The target is an antitoxin SocA-like Panacea domain-containing protein from Chitinophaga.

Target sequence: MIYDANAIANWFLGRIDTNAGDTISHLKLQKLIYYAQAWHLAIYGKPLFKEKIESWPNGPVVASIYHRFKDIPRAAAIDSFKDWAKTDFSAEIEELLEEVYTIYGEHSAGYLQELTKRELPWKKARKGLDMFEKVDKAITHKDMIDYYKKRMNNGKKAS

Starting minibinder, the first template: MTQEEFEEMVEGLDKEELEELKAEVIDELPDLTIQLWVNRYGNGGGADEDLAKRLFAETRKWYRRWAAISKRLDEVEAEEDEDEDQ

Predicted structure:
């Protein structure tokens, strides 16, 4: 099954552990959504959600998610107490989303931004562009699979 | 090296040294991250939960180091802006 990126965003917004003081900005949300797609592609060979991921100057962005939250001040946390619409994901998909949150969710938006910009899928989509050039050029599924699957295979061999 | 010792060392670095160290420290995190994904999805049937615990602990250690460098860089940049502004 293929989902809308909004369904994935809502899952992360509902997962935030506010008792631990966790907050989520729209920049951090974008990176969690990116890693959900990237690892779903690497593991299962097919996309989790239908929207393209664009290679913006500050890292990967899903445009529809940007527009959804554009009226929230850039520094502000997205309201984690709002009753966001839920999607019934399979146990397999919920395990993937939980692993994304567990691995990446405790890191700052600034760290995740820097991490995505050091990885080949974003860098390859930006090739030939000025640092601040604004484009909607997609980060391709092929490049995400090639990079994350290759790194996972190399990690098995190195361990 | 303890986190406290790391933070004391970072206080003695200039901006160029901080940027170089930050790049080195962040390079440790992708491999640890990959190992977490390998442990969960690469074994064909079951994660090693003790290995996961150790990998998360190591990841948190290096992330804290990255965050300390980033904080120090912000401080150094603010000090430079004050000097330039008179």
């Amino acid at each position: 099954m293929i989902y809308d990126a909004n369904a994935i965003a809502n899952w992360f917004l509902g997962r935030i552990d506010t008792n631990a003081g966790d907050t989520i900005s729209h920049l951090k949300l974008q990176k969690l959504i990116y890693y959900a797609q990237a690892w779903h592609l690497a593991i299962y060979g097919k996309p989790l959600f239908k929207e393209k991921i664009e290679s913006w100057p500050n890292g990967p962005v899903v445009a529809s998610i940007y527009h959804r939250f554009k009226d929230i001040p850039r520094a502000a946390a997205i309201d984690s107490f709002k009753d966001w619409a839920k999607t019934d994901f399979s146990a397999e998909i919920e395990e993937l989303l939980e692993e994304v949150y567990t691995i990446y969710g405790e890191h700052s938006a600034g760290y995740l931004q820097e991490l995505t910009k050091r990885e080949l899928p974003w860098k390859k989509a930006r090739k030939g562009l000025d640092m601040f050039e604004k484009v909607d050029k997609a980060i391709t599924h092929k490049d995400m699979i090639d990079y994350y699957k290759k790194r996972m295979n190399n990690g098995k061999k190195a361990s | 090296m303890t986190q406290e010792e790391f933070e004391e060392m970072v206080e003695g670095l200039d901006k160029e040294e901080l940027e170089e160290l930050k790049a080195e420290v962040i390079d440790e995190l992708p491999d640890l991250t990959i190992q977490l994904w390998v442990n969960r999805y690469g074994n064909g049937g079951g994660a090693d939960e003790d290995l996961a615990k150790r990998l998360f602990a190591e990841t948190r250690k290096w992330y804290r180091r990255w965050a300390a460098i980033s904080k120090r860089l912000d401080e150094v940049e603010a000090e430079e802006d004050e000097d330039e502004d008179q």

All structures and outcomes described here are model predictions, and none has been checked by experiment.

## Variant 1: I34M and Y63R

Combining I34M with Y63R is predicted to be harmful. Binder Met34 touches target Trp39 and Arg151, just as isoleucine did. Arg63 gains a salt bridge to target Glu106 but gives up the tyrosine's contact with Tyr111 and its hydrogen bond to the Ser108 backbone, probably a poor exchange.

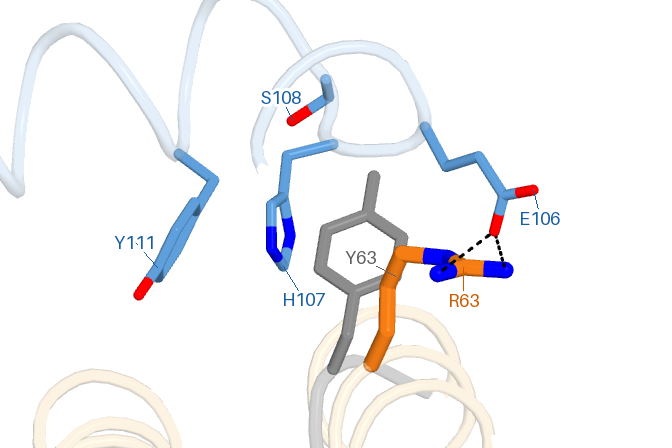
Y63R beside target Glu106, His107, Ser108 and Tyr111, with the old side chain gray, the new one orange and target residues blue. Here and below, any dashes link polar atoms that lie close in one sampled model; the discussion ignores those that don't recur across predictions.

## Variant 2: W37Q and W66H

With W37Q and W66H, the modelled interface deteriorates sharply, and the binder cannot be placed reliably. In the template, Trp37 lies against a largely hydrophobic target patch of Trp39, Ile43, Leu96, Glu99, Val100, Ile103 and Tyr104. Trp66 covers target Gly110 and Tyr111 and hydrogen-bonds to Glu114. Smaller, more polar side chains presumably cannot replace these broad rings.

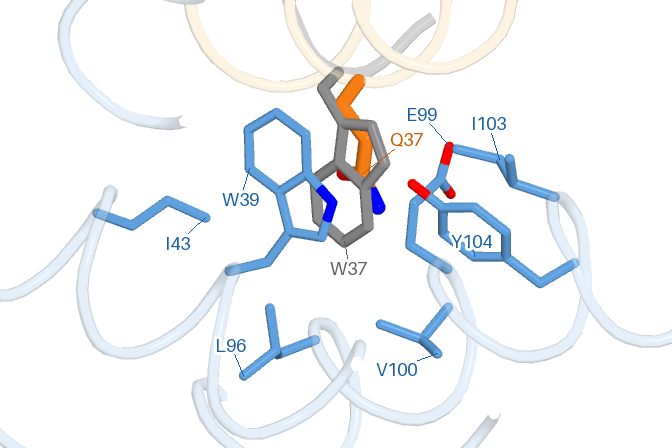
W37Q with target Trp39, Ile43, Leu96, Val100, Ile103 and Tyr104.

## Variant 3: K22Y and R60Y

K22Y with R60Y is predicted to be harmless. Both mutations remove salt bridges, to target Glu114 and Glu106 respectively. Tyr22 still leans on Glu114, while Tyr60 finds no lasting partner. These charge pairs seem to contribute little.

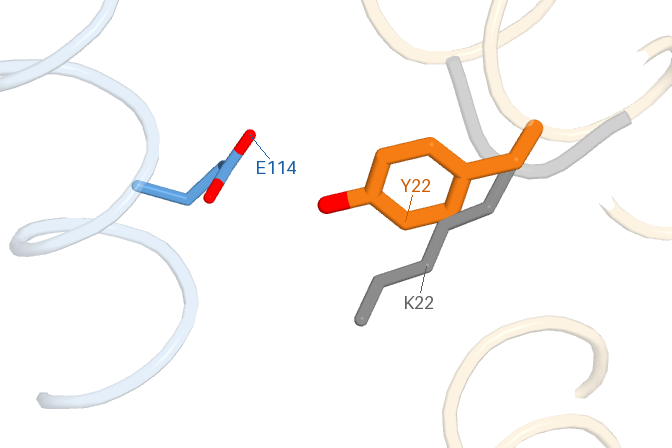
K22Y next to target Glu114.

## Variant 4: Y41M and F56S

The Y41M, F56S variant is expected to be a much weaker binder. Tyr41, on the binder's second helix, touched target Ile43 and hydrogen-bonded to the Leu96 backbone, whereas methionine shifts toward Glu95 and Glu99. On the third helix, serine loses Phe56's contacts with target Thr102 and Ile103. Lost hydrophobic cover at either site could be responsible.

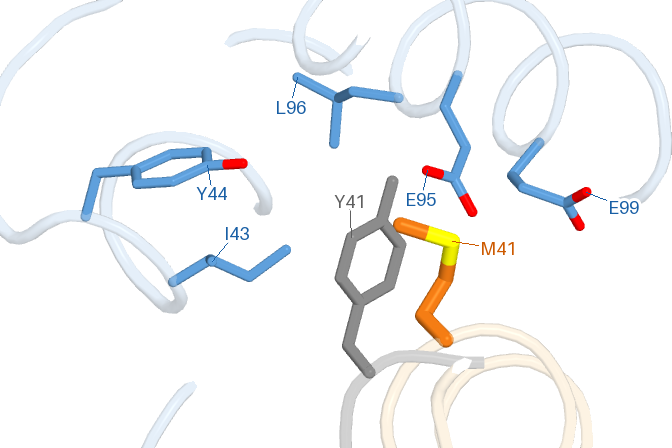
Y41M among target Ile43, Tyr44, Glu95, Leu96 and Glu99.

## Variant 5: Y41L and Y63I

Y41L and Y63I together give a far poorer predicted binder. Leu41 reaches target Ile43 and Met152 but leaves Leu96. Ile63 stays against target His107 and Tyr111, without the hydrogen bond to Ser108. Both replacements are hydrophobic, so ring shape or hydrogen bonding may be what is missing.

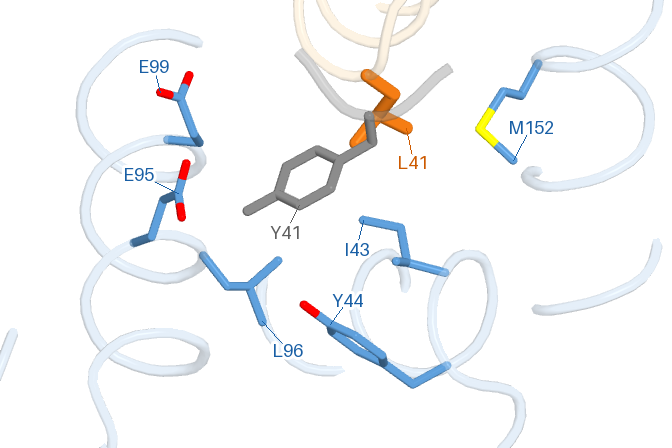
Y41L near target Ile43, Leu96 and Met152.

## Variant 6: W37F and Y41L

Pairing W37F with Y41L is predicted to be very harmful. Phe37 retains most of the tryptophan's neighbors, but loses the hydrogen bond to target Tyr104. Leu41 now lies by target Glu95, Leu96 and Glu99, and neither residue reaches Ile43. The smaller pair probably underfills the patch.

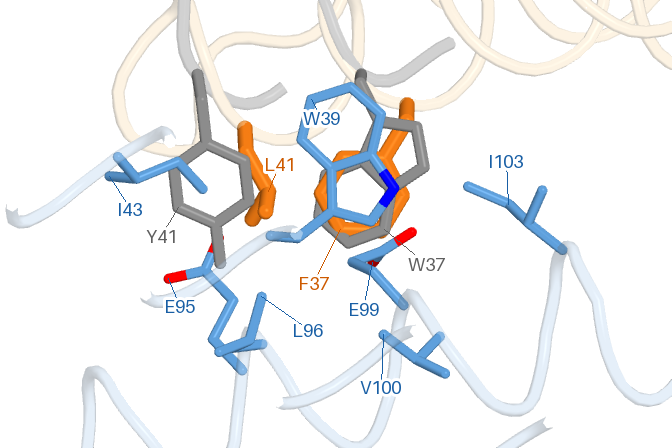
W37F and Y41L facing target Trp39, Ile43, Leu96, Val100 and Ile103.

## Variant 7: F56Y and R60K

F56Y and R60K leave the modelled interface about as good as before. Tyr56 keeps target Thr102 and trades contact with Ile103 for a hydrogen bond to Glu99. Lys60 preserves the positive charge and the salt bridge to target Glu106.

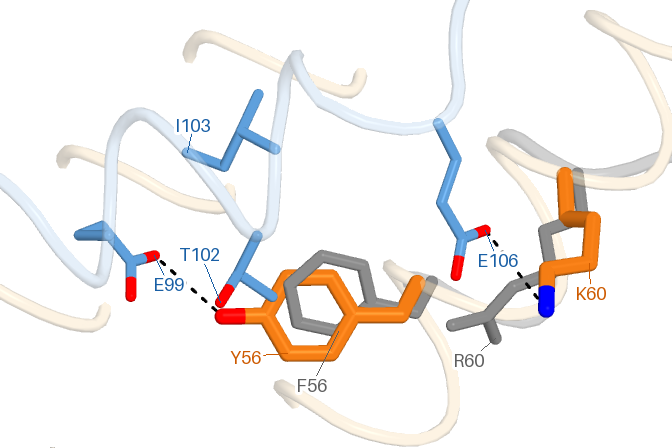
F56Y and R60K with target Glu99, Thr102, Ile103 and Glu106.

## Variant 8: I34T and Y41F

With I34T and Y41F, the modelled interface improves. Thr34 lets go of target Trp39 but adds a hydrogen bond to Arg151. Phe41, lacking a hydroxyl, forfeits the bond to the target's Leu96 backbone, yet touches Glu95 and Glu99 as well as Ile43 and Leu96. The binder's Gly42 backbone also bonds to target Lys156.

Either mutation could account for the gain, but the hydroxyl at 41 appears dispensable. This variant becomes the template.

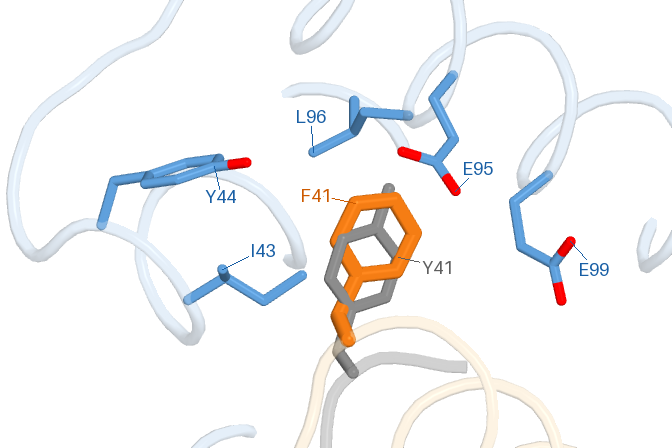
Y41F among target Ile43, Tyr44, Glu95, Leu96 and Glu99.

## Variant 9: P30G and W66I

Adding P30G and W66I yields a poorer predicted binder. Pro30 only grazed target Leu115 and Arg151, and glycine makes a backbone hydrogen bond to Arg151. Ile66 keeps target Tyr111 but loses Gly110 and the hydrogen bond to Glu114. Losing the indole ring is a plausible cause, though glycine may also loosen the helix.

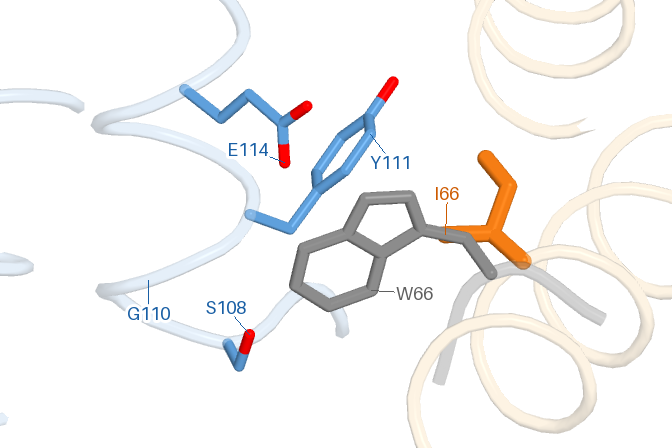
W66I beside target Ser108, Gly110, Tyr111 and Glu114.

## Variant 10: W37Y and F56E

W37Y with F56E is expected to make a far weaker binder, with no dependable binding position. Tyrosine is smaller than the tryptophan that spanned the target's hydrophobic patch, and glutamate puts a charge where Phe56 met target Thr102 and Ile103. Either mismatch might be enough.

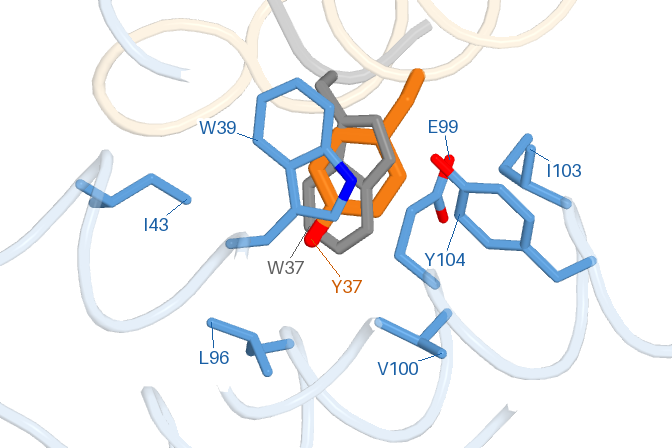
W37Y with target Trp39, Ile43, Leu96, Val100, Ile103 and Tyr104.

## Variant 11: D27E and F41M

The modelled interface deteriorates with D27E and F41M. Glu27 maintains the aspartate's salt bridge to target Arg118. Met41 keeps target Ile43, Glu95 and Leu96 but loses Glu99, and binder Arg40 slips away from Glu95. As in earlier variants, a flexible chain seems a poor substitute for a flat ring at 41.

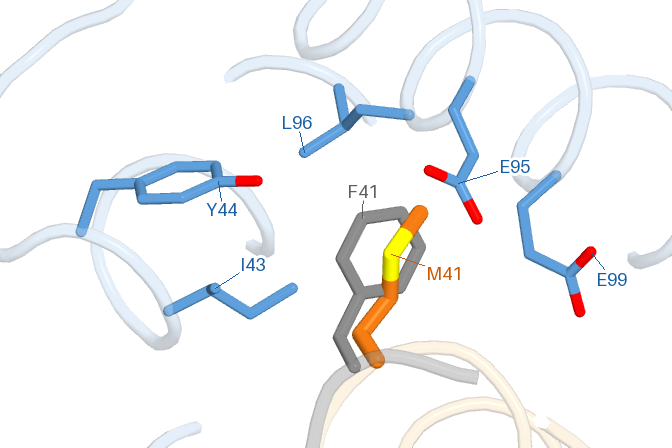
F41M among target Ile43, Tyr44, Glu95, Leu96 and Glu99.

## Variant 12: D31W and R40N

D31W plus R40N is predicted to be very harmful. Trp31 exchanges a salt bridge with target Arg151 for contact with Ala158. Asn40 hydrogen-bonds to target Glu99 but cannot pair charges with it as arginine did. Binder Trp37 also loses touch with target Tyr104, so the damage may extend into the hydrophobic patch.

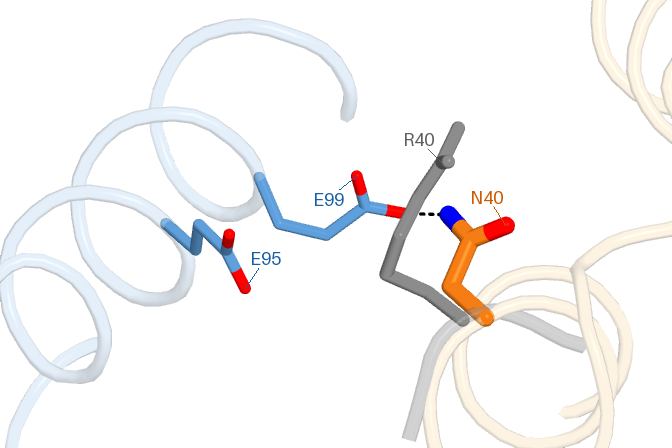
R40N near target Glu95 and Glu99.

## Variant 13: A23G and P30I

The variant carrying A23G and P30I is a better predicted binder. Ala23 hardly reached target Arg118, whereas the Gly23 backbone hydrogen-bonds to it. Ile30 nestles against target Leu115, Arg118 and Arg151 and bonds to Arg151 through its backbone, plausibly filling space that proline left open.

Binder Thr33 gains a hydrogen bond to target Arg151, and Trp37 regains one to Tyr104, although Asp31 loses its salt bridge. Both mutations are carried into the new template.

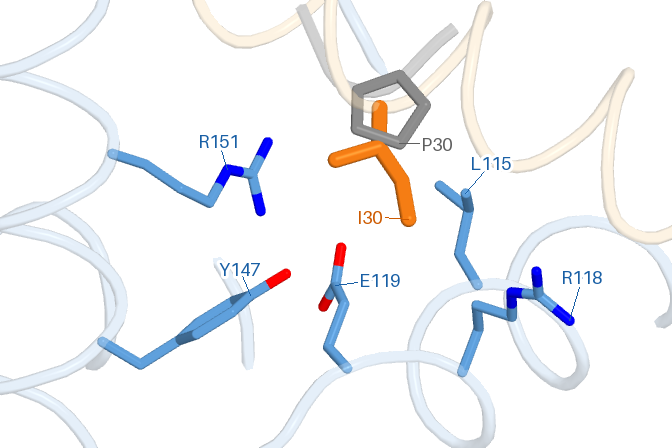
P30I with target Leu115, Arg118, Glu119, Tyr147 and Arg151.

## Variant 14: D27L and I30T

D27L and I30T are predicted to be harmless. Leu27 gives up the salt bridge to target Arg118. Thr30 loses target Leu115 and Arg118 but retains the contact and backbone bond with Arg151. Hydrogen bonds from binder Gly23, Thr33 and Trp37 also disappear, so the contacts do not explain the unchanged result. The template stays.

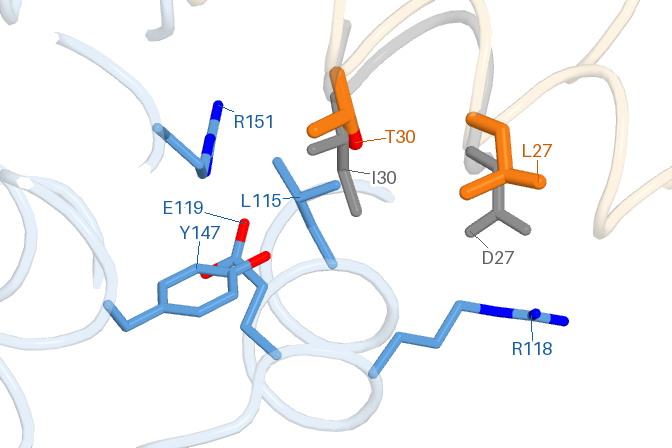
I30T and D27L near target Leu115, Arg118 and Arg151.

## Variant 15: K22D and G42N

With K22D and G42N, predicted binding is essentially unchanged, and the template is kept. Asp22 replaces a salt bridge with a like charge beside target Glu114, and Asn42 loses the backbone bond to target Lys156. New contacts from binder Ile26 and Ile30 may offset these and other lost hydrogen bonds.

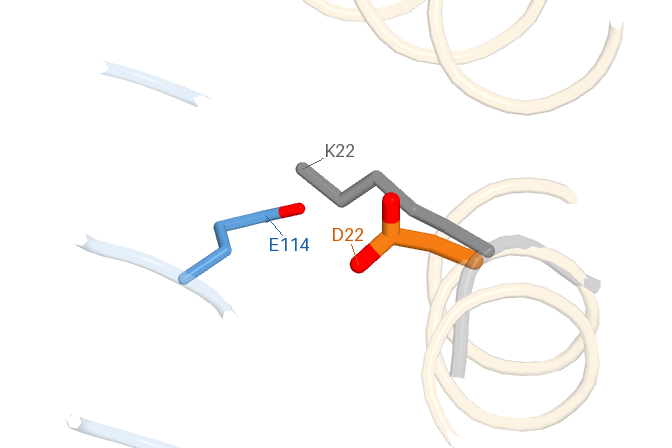
K22D next to target Glu114.

## Variant 16: T33S and F56L

T33S with F56L is expected to bind about as well as the template. Ser33 keeps the hydrogen bond to target Arg151, and Leu56 still meets Thr102, though both lose Ile103. A medium-sized hydrophobic residue appears sufficient at 56. Neither mutation is carried forward.

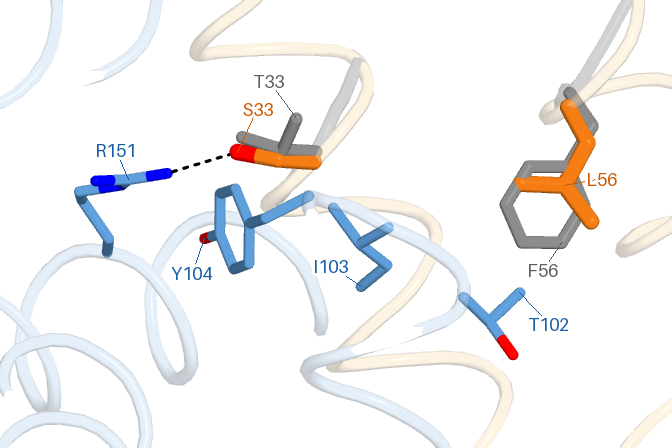
T33S and F56L with target Thr102, Ile103, Tyr104 and Arg151.

## What the predictions favor

Variant 13 is the best overall. It carries A23G, P30I, I34T and Y41F, has a confidently modelled interface, and is a far better predicted binder than the starting design.

Final sequence: MTQEEFEEMVEGLDKEELEELKGEVIDELIDLTTQLWVNRFGNGGGADEDLAKRLFAETRKWYRRWAAISKRLDEVEAEEDEDEDQ

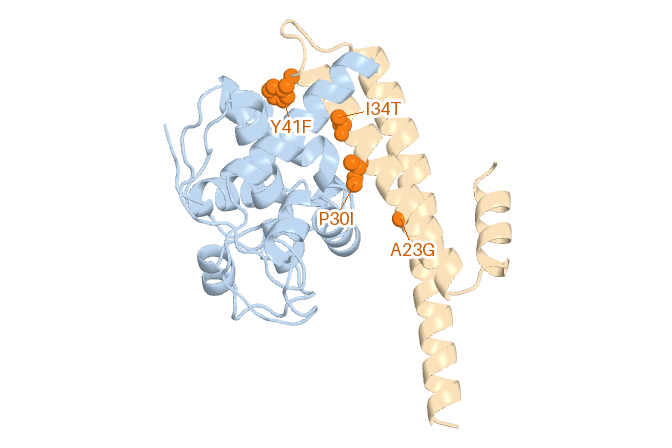
The final complex, with the target pale blue, the binder pale orange and the mutated side chains as orange spheres.

Because mutations came in pairs, preferences at single positions are inferences. The predictions favor tryptophan at binder position 37 and an aromatic ring, here phenylalanine, at 41, covering the target patch around Ile43 and Leu96. They also favor keeping binder Arg40 opposite target Glu99, and Tyr63 and Trp66 beside target Tyr111. Position 56 accepts phenylalanine, tyrosine or leucine against target Thr102.

Around target Arg118 and Arg151, the favored binder has glycine at 23, isoleucine or threonine at 30, and small hydroxyl-bearing residues at 33 and 34. The salt bridges from binder positions 22, 27 and 60 look optional.

The changes to avoid, going by these predictions, are shrinking Trp37 or Trp66, removing the rings at 41 or 63, placing serine or glutamate at 56, and combining tryptophan at 31 with asparagine at 40.